The target is a translational machinery protein from Flavobacteriales, or possibly one domain of it. The binding site is largely helical, with neighbouring strands and loops at its edges, and the binder is a helical miniprotein of 89 residues.

Target sequence: MKAIGIWMDHSSANLIDLNNENKNRSIQSDFSFREREEVLKKGEKHMHNKEKHMHQVYYKEIANAIWNYNHILLFGPTDAKAELHHYLLKDSHFKNIQIDIASSDKMTDNQKEAFVKEHFMR

Starting binder: PPERLTEEERRELARLLGLDLEEIEETAEVAYDYAERRGLSVRASFEALKRLVRENPELKREAAERKDERPDFDAIDFFFFLLNYMENQ

In silico complex, binder last:
């Protein structure tokens, strides 16, 4: 079994592979909350095209990084984990993979690792 | 401002990856923004991609298999596929 935990919000995703620590990394969203608010004030049409590309990059980078895992835990404090889950399920590859979702508050790196360990070591 | 690939280099990239030039052009600004935010040299990345594809002919077959599983697999997905492959070498 190849398992990975992902602690994420709309700004970043921390990838946590307990069996291969050199795969642990952070994936950043290129679209900040502040930039999004500024564009929304200027006009939705202009923002729609740029926001679409920024969402694609963030979720695509995550999906490609986790392609070879067969058990995935998505956790974190925002709806980003549900959005990623919906994105992944468009792909037939991920439809056959176990994906678990959990809510969590903001955590330290040690807490994130412990959460992942407890989840997969049950 | 960060460097950009020339028109000829973009055509070479499209041929190398088996993608339409239009696909490369549509996603180019996203890739440049990504490179800038990560501190990656566009020129160095292009040369590394060329070397990677030449040395690993199975990459096109593996990418094609992913495209079969995910119909909206595009040039941005291919970019991240190659990036992850290089990082796991």
């Amino acid at each position: 079994m190849k398992a990975i935990g992902i602690w994420m919000d709309h700004s970043s995703a921390n990838l946590i592979d307990l069996n291969n620590e050199n795969k642990n990394r952070s994936i950043q969203s290129d679209f900040s909350f502040r930039e999004r608010e500024e564009v929304l004030k200027k006009g939705e049409k202009h923002m729609h095209n740029k926001e679409k590309h920024m969402h694609q990059v963030y979720y695509k980078e995550i999906a490609n990084a986790i392609w070879n895992y067969n058990h995935i835990l998505l956790f974190g404090p925002t709806d980003a984990k549900a959005e990623l889950h919906h994105y992944l399920l468009k792909d037939s590859h991920f439809k056959n993979i176990q994906i678990d979702i959990a809510s969590s508050d903001k955590m330290t790196d040690n807490q994130k690792e412990a959460f992942v360990k407890e989840h997969f070591m049950r | 401002p960060p460097e950009r690939l020339t028109e000829e280099e973009r055509r070479e990239l499209a041929r190398l990856l088996g993608l339409d030039l239009e696909e490369i052009e549509e996603t180019a600004e996203v890739a440049y923004d990504y490179a800038e935010r990560r501190g990656l040299s566009v020129r160095a990345s292009f040369e590394a991609l060329k070397r990677l594809v030449r040395e690993n002919p199975e990459l096109k077959r593996e990418a094609a298999e992913r495209k079969d599983e995910r119909p909206d697999f595009d040039a941005i997905d291919f970019f991240f596929f190659l990036l992850n492959y290089m990082e796991n070498q």

Every structure and outcome described here is a computational prediction, and none comes from an assay. Each candidate makes one replacement in the template, meaning the best design so far, and is compared with it.

At the outset, the binder's helix 5 lies against the target's Val57, Lys60, Glu61 and Asn64. Helix 2 reaches from the target's His53 to Gln28 and Asp30, while helix 4 and the loop after it meet Trp67, Tyr87 and the stretch from Asp91 to His93.

The first candidate is D77K. The binder's Asp77, in helix 5, rests against the target's Lys60 and forms a salt bridge with it. The modelled interface deteriorates sharply, and no reliable binding pose emerges. Reversing the charge probably turns an attraction into a repulsion. The starting design remains the template.

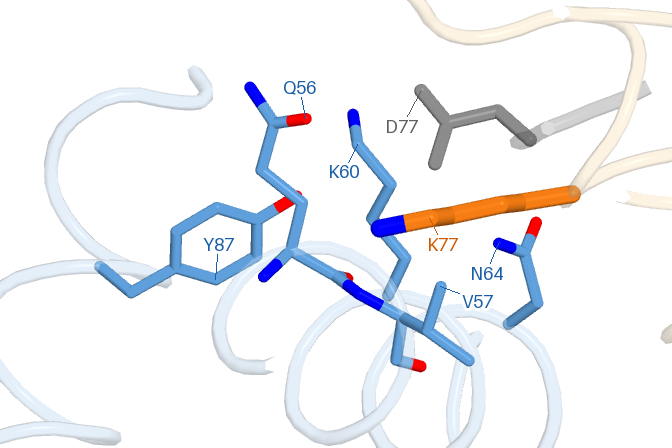
D77K, overlaid on the earlier design's pose, with the old side chain in gray, the new one in orange and the target's Gln56, Val57, Lys60, Asn64 and Tyr87 in blue. Dashes in these pictures mark polar contacts in a single prediction; the text counts only contacts that most of the models share.

F80Y adds a hydroxyl to Phe80, a helix 5 residue that nestles among the target's Val57, Lys60, Glu61 and Asn64. This candidate comes out far behind in the prediction, and it too cannot be placed on the target with confidence. The pocket may lack room for the hydroxyl, or a partner to repay the cost of stripping away its water.

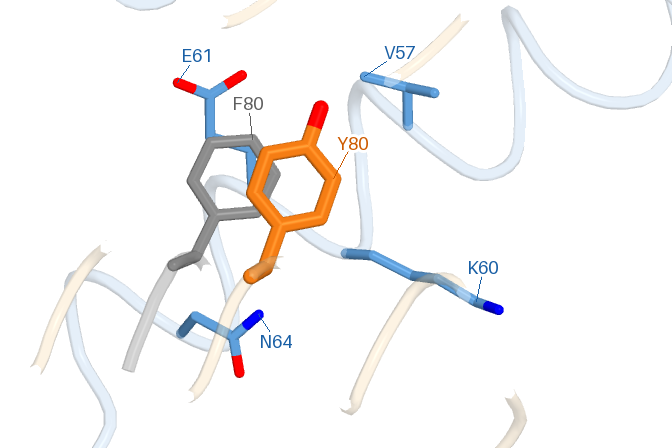
F80Y with the target's Val57, Lys60, Glu61 and Asn64.

Next door, F81M replaces a ring that only grazes the target's Asn64. The modelled interface improves greatly, and this candidate becomes the template. Met81 makes the same glancing contact, so the contacts do not explain the gain. A flexible side chain might let helix 5 settle better against the rest of the binder.

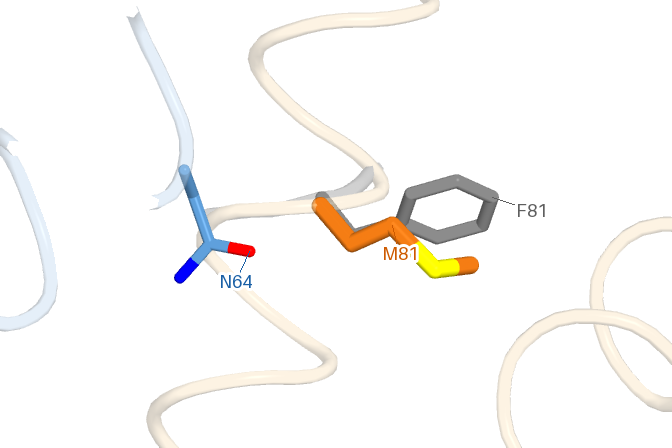
F81M beside the target's Asn64.

M81L revisits that position, exchanging the methionine at the edge of Asn64 for another nonpolar residue. The candidate falls far behind in the prediction, and Met81 stays. Leucine also just brushes Asn64, but farther along the helix the binder's Asn88 loses its hydrogen bond to the target's Lys23. Since methionine outperforms both phenylalanine and leucine, its slim, unbranched shape may matter more than hydrophobicity alone.

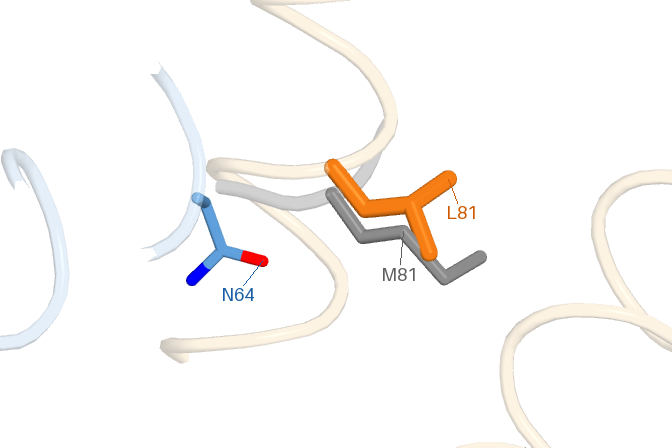
M81L next to the target's Asn64.

L83R puts a long, positive side chain in place of Leu83, a helix 5 residue with no lasting contact with the target. The candidate comes out ahead in the prediction and is the new template, carrying both Met81 and Arg83. The arginine forms a salt bridge with the target's Glu61, which probably outweighs its closeness to the positive Arg25.

Helix 2 adjusts as well. The binder's Arg38 gives up its own bridge to Glu61, Tyr34 gains packing against Val57 and a hydrogen bond to Glu61, and Val30 shifts from Val57 to Met54. These changes may share in the benefit.

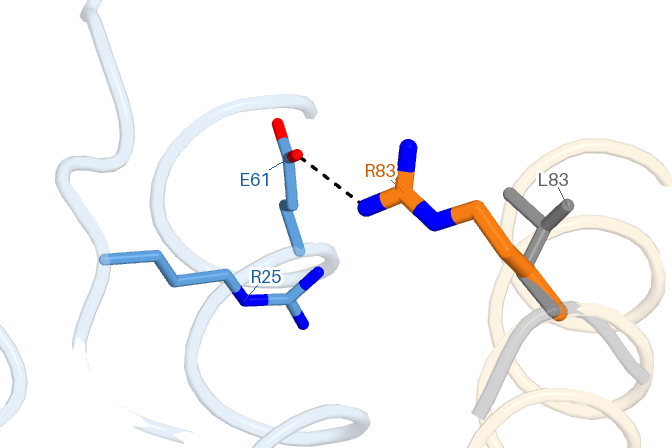
L83R with the target's Arg25 and Glu61.

Y34W enlarges the ring of Tyr34, in helix 2, which packs against the target's Val57 and Glu61 and hydrogen bonds to the latter. The modelled interface deteriorates, so tyrosine is kept. Tryptophan hardly reaches Glu61, and the binder's Arg38 leaves the target's Gln28 and Asp30 for Glu61. Val30 moves back from Met54 to Val57, and the binder's Arg4 comes near the target's like-charged Arg34. The bulkier ring, lacking the hydroxyl, seems to unsettle this whole side of the interface.

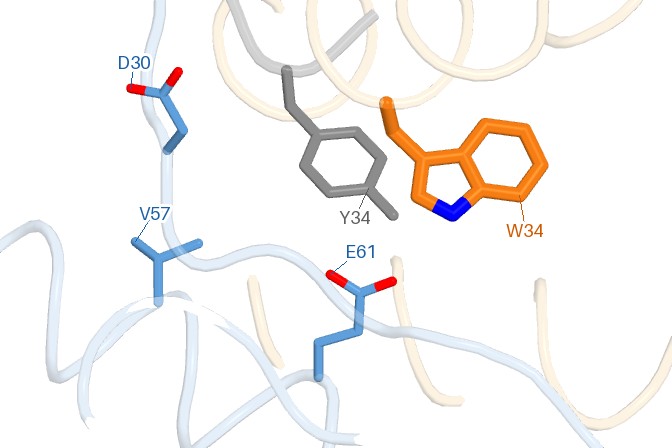
Y34W with the target's Asp30, Val57 and Glu61.

E69A trims Glu69, in helix 4, which hydrogen bonds to the target's Ser92 but sits close to the negative Asp91. The prediction is about level, and the template stands. Alanine merely skims Lys90, Asp91 and Ser92. Losing a hydrogen bond and relieving a repulsion may cancel out, or neither may count for much.

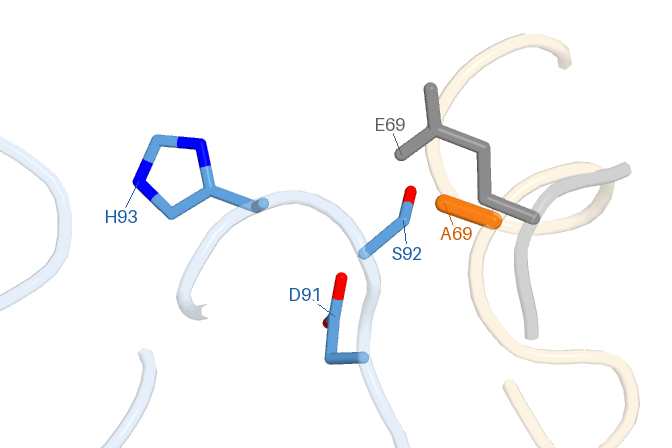
E69A near the target's Asp91, Ser92 and His93.

K60P changes the binder's own Lys60, in helix 4, which makes no steady contact with the target. This candidate comes out far behind in the prediction. Proline makes no such contact either, so the likely cause lies in the fold. It lacks the backbone hydrogen used in helical hydrogen bonds, and may distort the helix that positions the binder's Arg66 and the following loop.

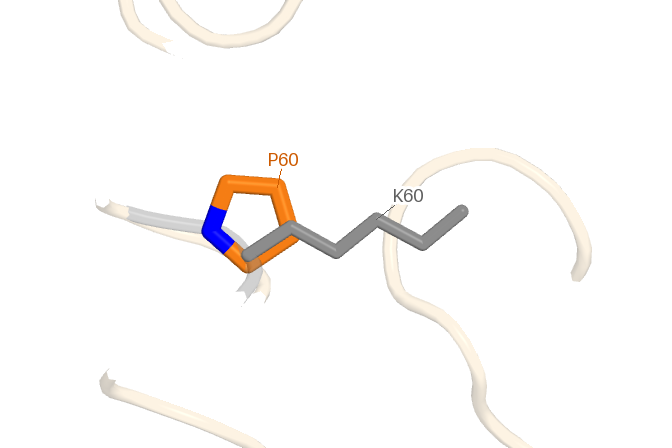
K60P, with no target residue close enough to be drawn.

Later in that helix, K67R replaces the binder's Lys67, also without a regular partner on the target. The modelled interface is essentially unchanged, and lysine stays. Arginine finds no partner either, and keeping the charge and helical tendency presumably leaves the fold undisturbed.

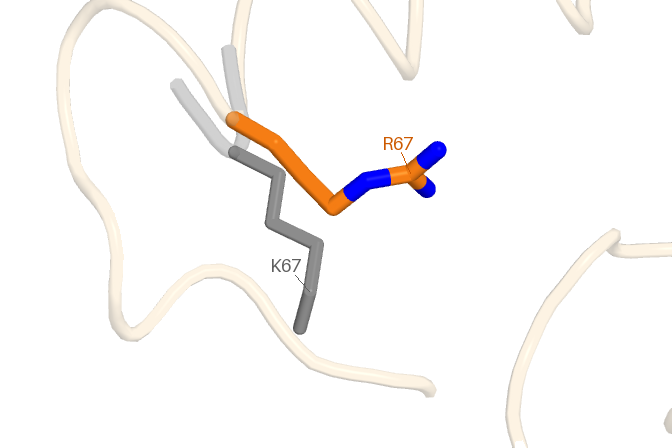
K67R, which has no target residue near enough to show.

E69Q removes the charge from Glu69, the Ser92 hydrogen-bond partner beside the target's Asp91, while keeping its size. The candidate roughly ties with the template in the prediction and is not carried forward. Glutamine only brushes Trp67 and the stretch from Lys90 to His93, and the binder's Asn84 loses its hydrogen bond to the backbone of Asn64. As with alanine, removing the charge brings no net gain.

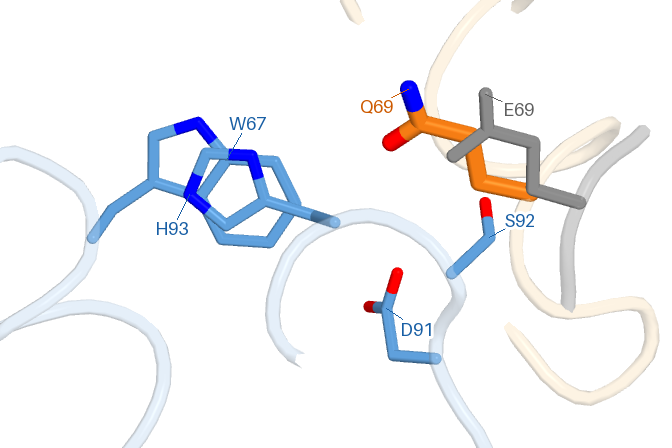
E69Q with the target's Trp67, Asp91, Ser92 and His93.

R66M replaces Arg66, in helix 4, which lies against the target's Trp67 and hydrogen bonds to Asn64. The modelled interface deteriorates substantially. Methionine still packs on Trp67 but loses the hydrogen bond. Packing alone appears insufficient, and arginine's charged tip, which can both donate hydrogen bonds and attract an aromatic ring, is probably what suits this spot.

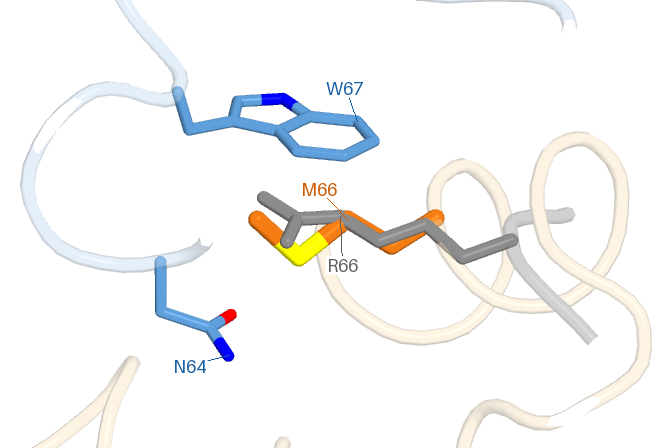
R66M with the target's Asn64 and Trp67.

With E69D, Glu69 is shortened but keeps its negative charge, in its place by the target's Asp91 and Ser92. The prediction again barely moves, and glutamate remains. Aspartate retains both the hydrogen bond and the proximity to Asp91, and adds packing against Ser92. Alanine, glutamine and aspartate all fare alike, suggesting that this side chain contributes little overall.

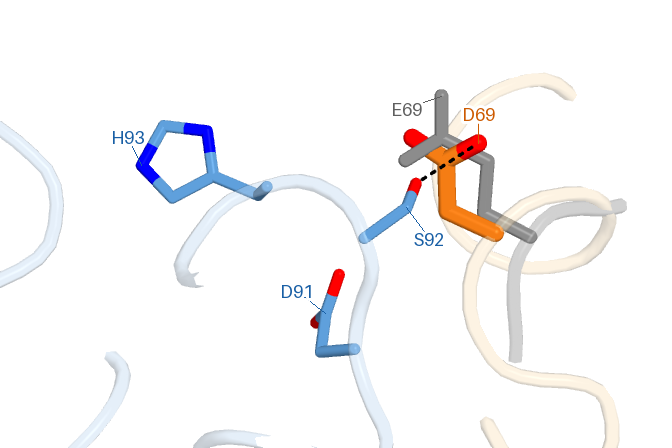
E69D near the target's Asp91, Ser92 and His93.

R37Q neutralises Arg37, in helix 2, which in the template leans on the target's Asp30 without a salt bridge. The modelled interface holds about steady, and the template is retained. Glutamine packs against Asp30 too, so the positive charge seems dispensable here.

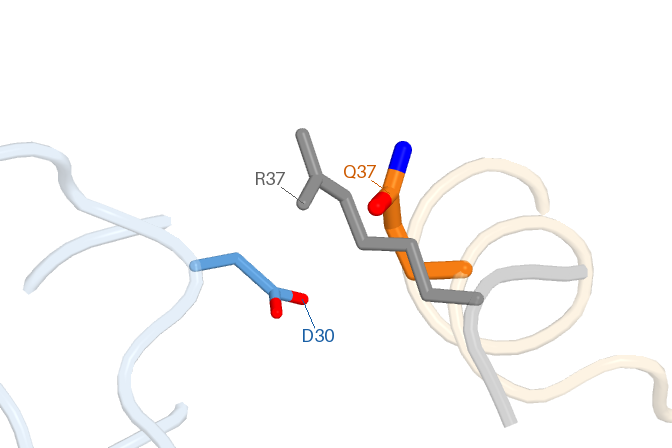
R37Q against the target's Asp30.

D74E lengthens Asp74 by one carbon. This residue, in the loop before helix 5, forms a salt bridge with the target's Lys60. The candidate ends up far behind in the prediction. The bridge survives, but the binder's Ile76 comes off Lys60, Val30 comes off Met54, and Arg38 picks up a bridge to Glu61. The longer side chain may preserve its ion pair only by shifting the surrounding packing, so matching the charge is not enough.

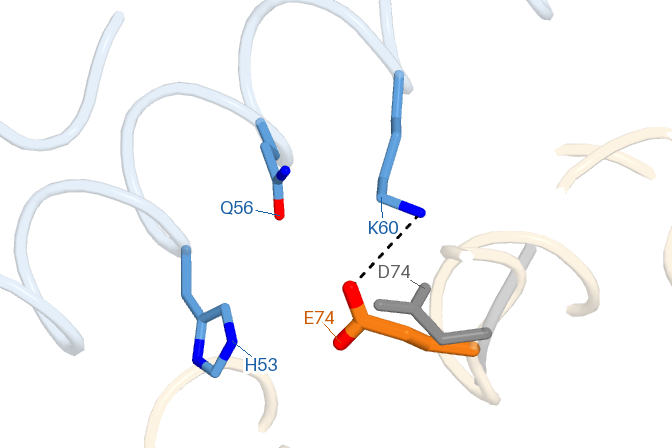
D74E with the target's His53, Gln56 and Lys60.

R38K exchanges one positive residue for another in helix 2, where Arg38 hydrogen bonds to the backbone of the target's Gln28 and forms a salt bridge with Asp30. The modelled interface deteriorates. Lysine holds on to neither partner. Arginine's broad guanidinium group can probably span the two in a way that lysine's compact amino group cannot.

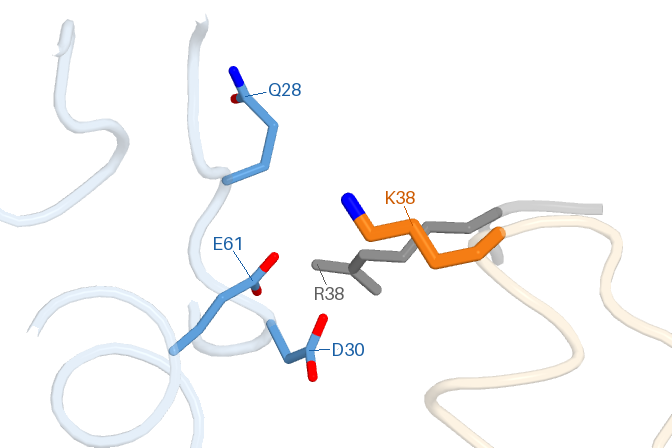
R38K with the target's Gln28, Asp30 and Glu61.

N84H introduces a ring at Asn84, in helix 5, which packs against the target's Asn64 and hydrogen bonds to its backbone. The candidate comes out far behind in the prediction. Histidine makes only faint contact with Asn64, Ala65 and Asn68, and the hydrogen bond is gone. That bond also disappears in E69Q without a net penalty, so poorer packing or the ring's bulk probably contributes to this loss.

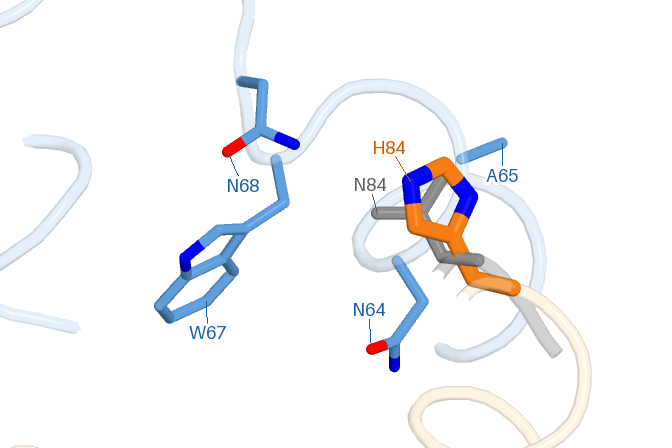
N84H with the target's Asn64, Ala65, Trp67 and Asn68.

The best design overall is F81M/L83R, which comes out far ahead of the starting binder in the prediction and has a confidently modelled interface.

Final binder: PPERLTEEERRELARLLGLDLEEIEETAEVAYDYAERRGLSVRASFEALKRLVRENPELKREAAERKDERPDFDAIDFFFMLRNYMENQ

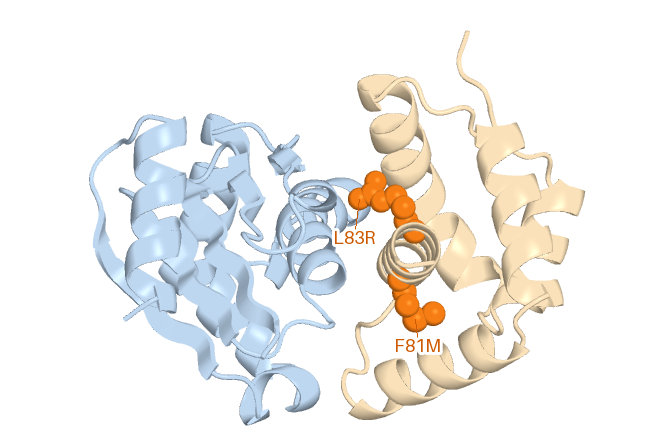
The whole final complex, with the target in pale blue, the binder in pale orange and the side chains changed by F81M/L83R as orange spheres.

For this target, the predictions favor a binder centred on the helical face bearing Val57, Lys60, Glu61 and Asn64, with phenylalanine at binder position 80 lying among them. The target's Lys60 is best met by short acidic side chains, Asp74 and Asp77, and its Glu61 by the binder's Tyr34 and Arg83. Asn64 and Trp67 suit the binder's Arg66, with the compact Asn84 also against Asn64, while the target's Gln28 and Asp30 call for arginine at position 38. Methionine is preferred at position 81, although it scarcely touches the target.

Binder positions 37, 67 and 69 tolerate the replacements tried. The predictions argue against a positive charge at 77, a hydroxyl on the ring at 80, bulkier residues at 34 and 84, a nonpolar residue at 66, and proline within helix 4. Even conservative replacements, such as glutamate at 74, lysine at 38 or leucine at 81, are disfavored, so reach and shape deserve as much attention as charge.